The target is a CD3324 family protein from Terrisporobacter glycolicus.

Target sequence: MEGGYIYIPKKNKKSWGENTNTKNELKKRNEEILIKYSGGISVKDLANEYYLTQSSIRRIIRSLKK

Starting minibinder sequence: SPLFMYIFRVDYPPEAHGDVMRALRAIFPADRSRIVPVKNGTIVGLFEASEREFRIYRRRLERELARLARKYGGSISLSVTVVNSQ

Predicted structure:
């Protein structure tokens, strides 16, 4: 009788952070998106990584550059 | 004086990664910068500074990257974009 390996797909769902720091957390996320985009990561790959639409990714990039 | 957010991208031969990363960490203050390896041979940074201050840091960076380009016999490029801080 053999104990099996249980494959659990890695899905990290971060619980909501503290109250007033949510705006700061979104700012840091959006800066990270801009950093990766500026280094050549595609809008499609960013959308997949951050669970956002491509339209949202483009909007984030545009807003930070202005 | 007004502060801006500067994005800079450094592309370099992969064998230079350690030296480029060390140079960037030595030049830019941690409390006002983020320096991220994005992919093999590419690092991008954000730096918050006034225009006058950024010119000083940019000059230091350019000198160090030129030194590293000579050391590795390869091309190292720098590109910079201004992003307004809110």
């Amino acid at each position: 009788m053999e104990g099996g390996y249980i494959y659990i797909p890695k899905k990290n769902k971060k619980s909501w952070g503290e109250n007033t720091n949510t705006k700061n957390e979104l700012k840091k996320r959006n800066e990270e998106i801009l950093i990766k985009y500026s280094g050549g990561i595609s809008v499609k790959d960013l959308a997949n990584e951050y669970y956002l639409t491509q339209s949202s990714i483009r909007r984030i990039i545009r807003s930070l550059k202005k | 004086s007004p502060l801006f957010m500067y994005i800079f991208r450094v592309d370099y031969p992969p064998e230079a990664h350690g030296d480029v990363m060390r140079a960037l960490r030595a030049i830019f203050p941690a409390d006002r910068s983020r320096i991220v390896p994005v992919k093999n041979g590419t690092i991008v940074g954000l730096f918050e500074a006034s225009e006058r201050e950024f010119r000083i840091y940019r000059r230091r960076l350019e000198r160090e990257l030129a030194r590293l380009a000579r050391k590795y016999g390869g091309s190292i490029s720098l590109s910079v974009t201004v992003v307004n801080s809110q």

Everything said here about structures and binding comes from computational prediction, not from measurement.

## Round 1: R9H

The swap R9H, in the binder's first strand, gives a far lower predicted affinity than the starting design. Arg9 hydrogen-bonds to the backbone of target Ser38 and rests against Gly39, at the end of a target helix. With histidine, the binder can no longer be placed reliably on the target. The shorter side chain probably cannot reach that backbone as arginine does.

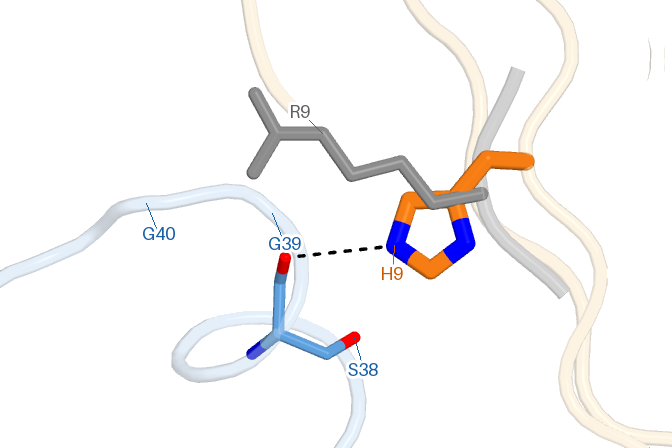
R9H near target Ser38, Gly39 and Gly40, with the old side chain in gray, the new one in orange and target residues in blue. These views use one predicted model apiece and draw its polar contacts as dashes; the text goes by what most predictions agree on, which may be fewer bonds.

## Round 2: V36N

V36N, in the second strand, is expected to reduce affinity. Binder Val36 lies against target Ile35, and asparagine keeps that contact, although nearby binder Val38 loses touch with target Lys36. A polar amide is likely a poor partner for isoleucine, whose side chain offers no hydrogen bonds to replace those the amide makes with water.

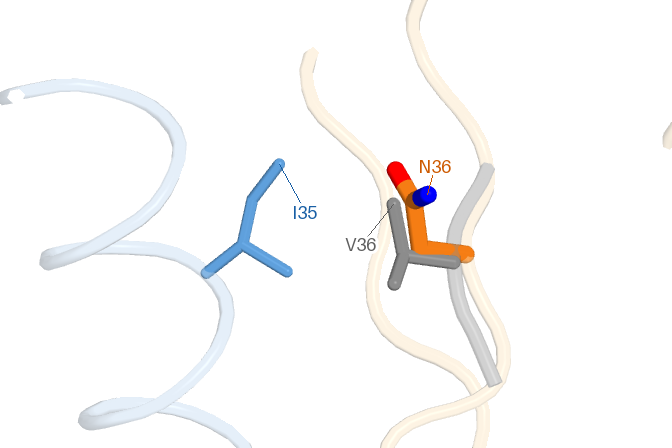
V36N beside target Ile35.

## Round 3: R9I

With R9I, the binder scores far below the starting design. No dependable model of the complex emerges, as with histidine. Isoleucine generally suits a strand, but its side chain cannot donate a hydrogen bond to target Ser38. Together, the two swaps suggest that this position needs both reach and a donor at the tip.

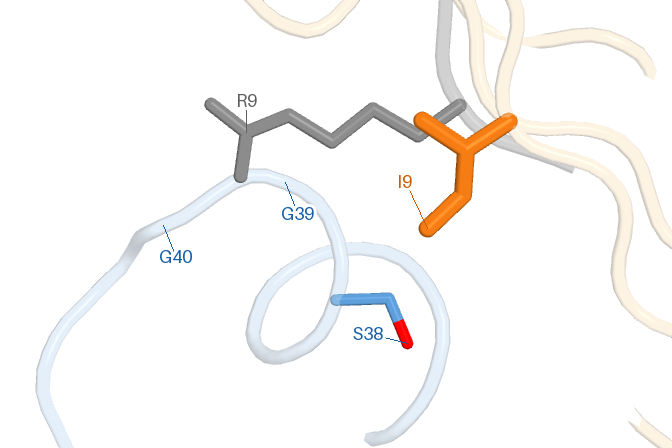
R9I with target Ser38, Gly39 and Gly40.

## Round 4: T42S

The predicted effect of T42S, in the third strand, is strongly negative. Binder Thr42 sits against target Gly39, whereas the serine variant has no well-defined position on the target. Serine keeps the hydroxyl but lacks the methyl group. That methyl may fill space over the glycine, and the branching it creates next to the backbone may steady the strand.

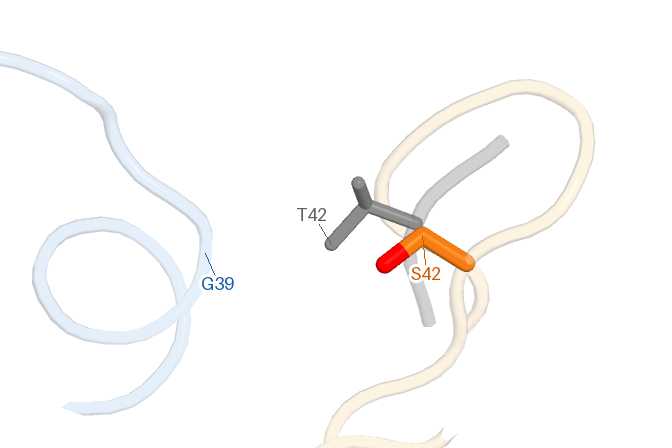
T42S next to target Gly39.

## Round 5: K39E

Reversing a charge on the second strand with K39E is expected to hurt greatly. Binder Lys39 only grazes target Gly39 and Gly40, yet glutamate leaves the arrangement of the complex uncertain. Such slight contacts do not explain the result, though longer-range electrostatics could play a part.

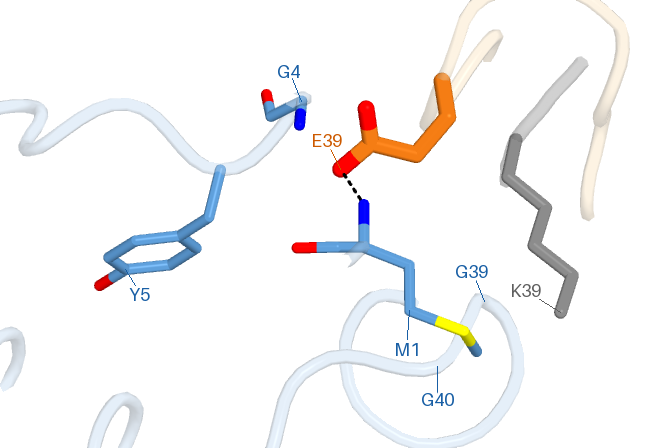
K39E with target Met1, Gly4, Tyr5, Gly39 and Gly40.

## Round 6: N84T

N84T, in the loop at the binder's C-terminal end, leaves predicted affinity about the same. Asn84 leans on target Lys66. Threonine instead meets Lys65 and hydrogen-bonds to the backbone of target Ser63 through both its own backbone and its side chain. Elsewhere, binder Arg34 gains a salt bridge with target Glu32, binder Val82 forms a backbone hydrogen bond with target Lys65, and binder Val83 reaches target Leu34.

A richer set of modelled contacts therefore need not mean higher predicted affinity. The starting sequence remains the best design so far.

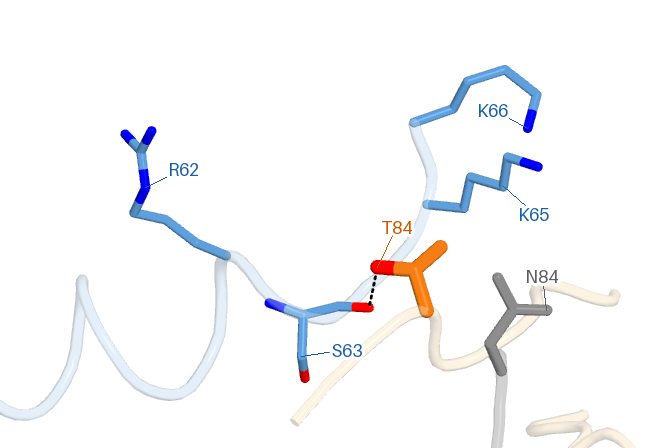
N84T alongside target Arg62, Ser63, Lys65 and Lys66.

## Round 7: V44A

Trimming a third-strand side chain with V44A gives a higher predicted affinity. Binder Val44 touches target Ile35 and Ser38, while alanine touches only Ile35. Binder Val38 also lets go of Ile35, but binder Met5 and Val83 gain contacts with target Glu31 and Leu34, respectively.

One reading is that the smaller side chain lets the target helix settle differently against the binder's strands, bringing other residues within reach. V44A is carried forward in the best design so far.

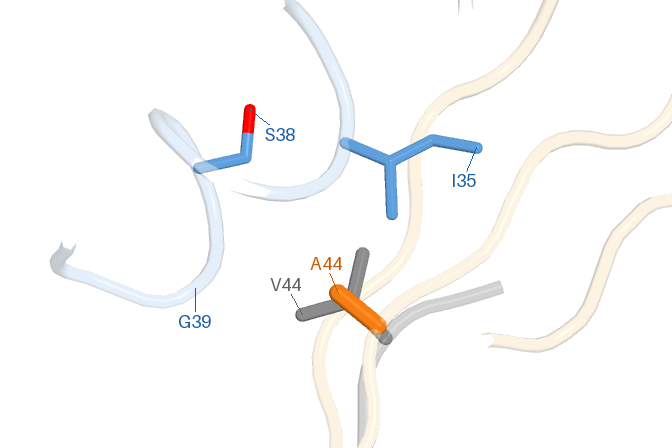
V44A facing target Ile35, Ser38 and Gly39.

## Round 8: R34S

Adding R34S, in the second strand, yields a variant that scores below the V44A design. In that design, binder Arg34 forms salt bridges with target Glu31 and Glu32 and a hydrogen bond to the backbone of Lys28. Serine makes none of these and merely brushes target Ile35, while binder Val38 loses target Lys36. Removing the positive charge from this acidic patch is the likely cost.

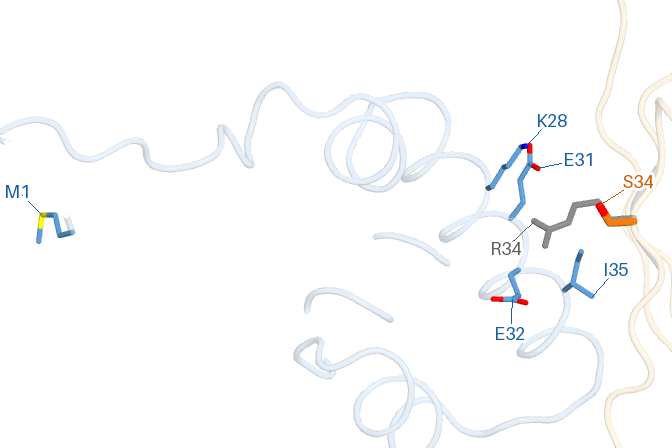
R34S with target Met1, Lys28, Glu31, Glu32 and Ile35.

## Round 9: V83I

V83I, in the fourth strand, has a negative predicted effect. Binder Val83 spans two parts of the target, touching Leu34 and Ser63. Isoleucine trades both for Leu64, and binder Met5 comes away from target Glu31. Since both side chains are branched and hydrophobic, the extra carbon may simply fit this space less well.

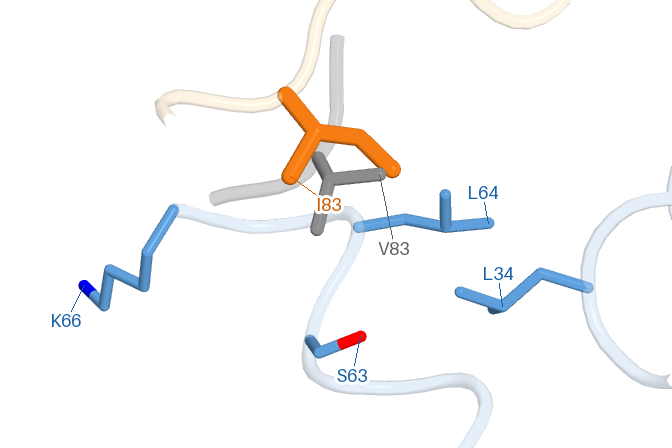
V83I among target Leu34, Ser63, Leu64 and Lys66.

## Round 10: R34W

Predicted affinity is far lower with R34W than for the best design so far. Where arginine engages target Lys28, Glu31 and Glu32, tryptophan yields no trustworthy bound structure. Like serine, it cannot form salt bridges. Its bulky, rigid ring may also crowd the helix, which would account for the larger penalty.

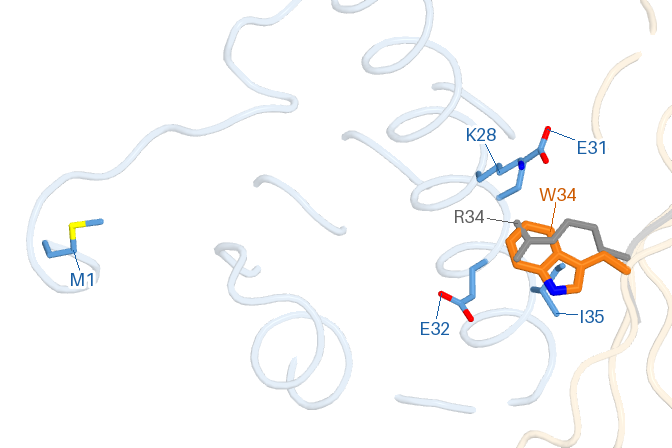
R34W with target Met1, Lys28, Glu31, Glu32 and Ile35.

## Round 11: V83L

The swap V83L is expected to hurt. Leucine keeps valine's contact with target Leu34 but exchanges Ser63 for Leu64. Binder Asn84 gains a hydrogen bond to the backbone of target Lys66, while binder Met5 again loses target Glu31. As with isoleucine, a larger side chain seems to disturb the fit near Ser63.

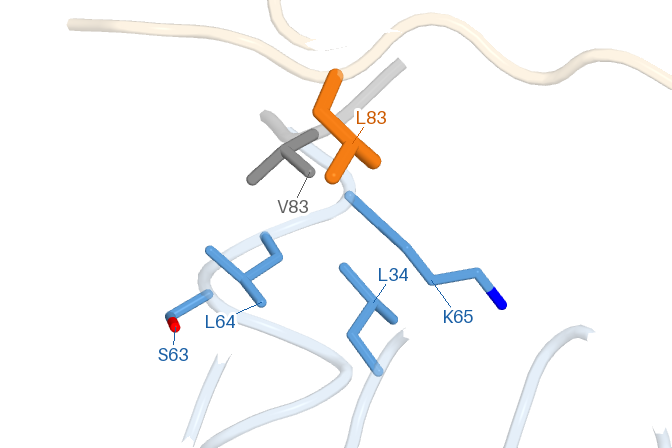
V83L among target Leu34, Ser63, Leu64 and Lys65.

## Round 12: V38P

V38P, in the second strand, scores far below the best design so far. Binder Val38 nestles against target Lys36, Gly39 and Ile41, and proline retains the last two. That modest change hardly explains so large a drop. Proline lacks a backbone amide hydrogen and restricts backbone angles, so strain in the strand is a plausible further cause.

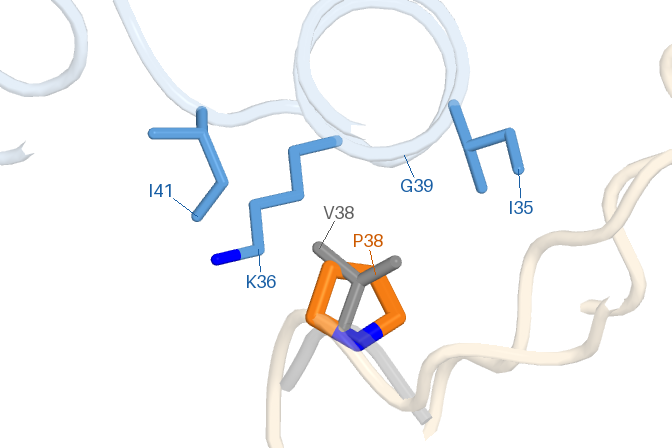
V38P near target Ile35, Lys36, Gly39 and Ile41.

## Round 13: V36I

V36I is expected to enhance affinity over the V44A design. Binder position 36 has the same partner before and after, target Ile35, so the gain may come from covering that hydrophobic side chain more fully. This also fits the lower predicted affinity with polar asparagine. The best design so far now carries both V36I and V44A.

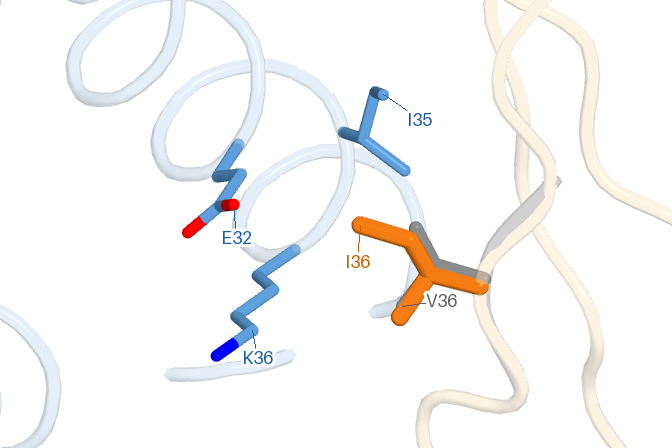
V36I beside target Glu32, Ile35 and Lys36.

## Round 14: G45I

Introducing G45I into the third strand of this design has a strongly negative predicted effect. Binder Gly45 makes only a glancing contact with target Ile35, and the isoleucine variant cannot be positioned with any certainty. A large branched side chain may disrupt the binder's own fold or its approach to the helix, but the contacts cannot tell these apart.

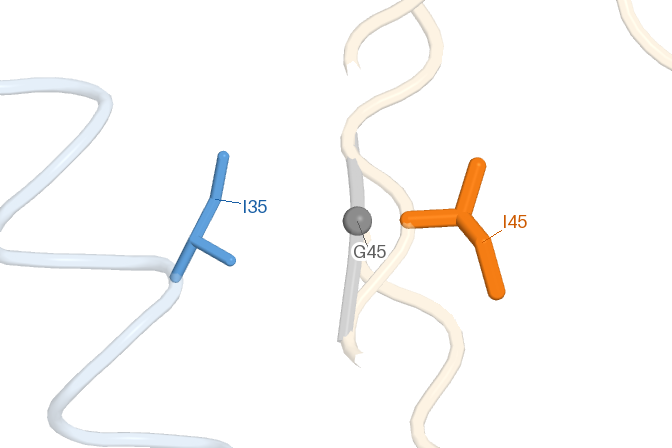
G45I near target Ile35, with the variant overlaid on the earlier design's pose.

## Round 15: V83L with Ile36

V83L, now made alongside V36I and V44A, gives a lower predicted affinity than the best design so far. Leucine stays on target Leu34 but gives up Ser63, this time for Lys65, with no accompanying loss elsewhere. Every enlargement tried at binder position 83 loses the Ser63 contact, which points to local fit as the shared problem.

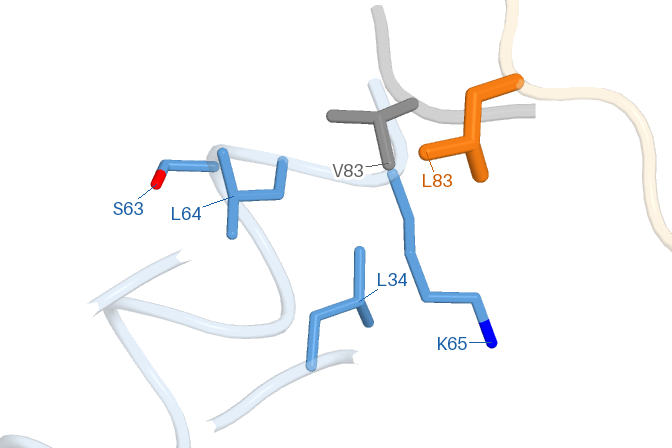
V83L with target Leu34, Ser63, Leu64 and Lys65.

## Round 16: T42V

T42V scores about level with the best design so far, and threonine is kept. Valine has nearly the same shape and covers target Gly39 as threonine does. Set beside the serine result, this suggests that the branched shape matters at binder position 42 and the hydroxyl is dispensable.

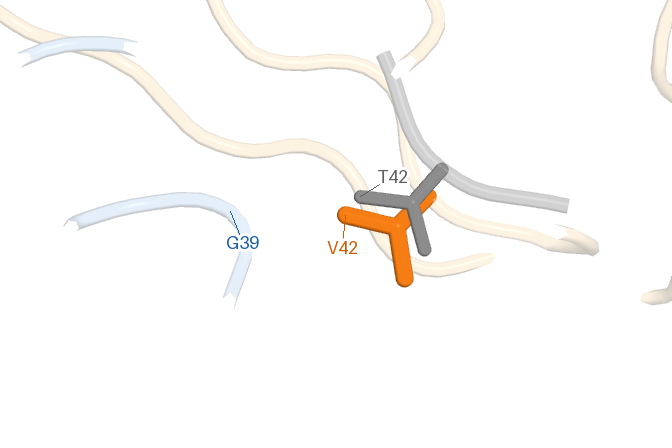
T42V next to target Gly39.

## The final design and what the target favors

The overall best design combines V36I and V44A. Its predicted affinity is far higher than that of the start, and its interface is modelled with confidence.

Final sequence: SPLFMYIFRVDYPPEAHGDVMRALRAIFPADRSRIIPVKNGTIAGLFEASEREFRIYRRRLERELARLARKYGGSISLSVTVVNSQ

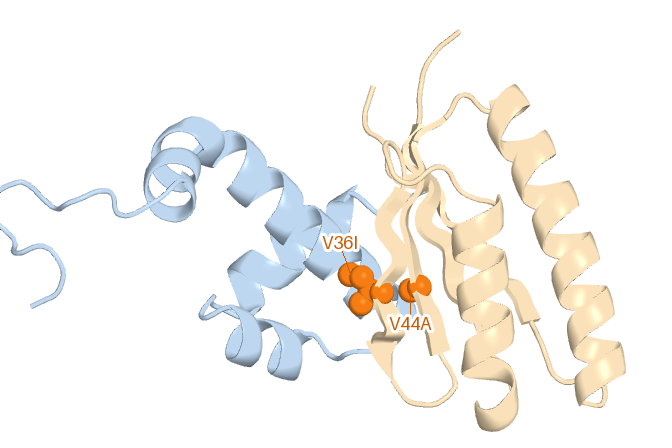
The whole final complex, with the target in pale blue, the binder in pale orange and the side chains changed by V36I and V44A as orange spheres.

The predictions favor a hydrophobic surface of carefully matched size around target Ile35, made of isoleucine at binder position 36 and a small alanine at 44. Binder Leu46 also touches Ile35, though it is never varied. Where the helix ends at target Gly39, they favor valine at binder position 38 and a compact branched residue, threonine or valine, at 42. Valine is also preferred at 83, where it spans target Leu34 and Ser63.

Two binder arginines supply the main polar contacts: Arg9 reaches the backbone of target Ser38, and Arg34 pairs with target Glu31 and Glu32 while bonding to the backbone of Lys28. The predictions argue against replacing either one. They also disfavor asparagine at binder position 36, proline at 38, serine at 42 and larger side chains at 83. Glutamate at 39 and isoleucine at 45 are expected to hurt greatly too, even though the original lysine and glycine scarcely meet the target.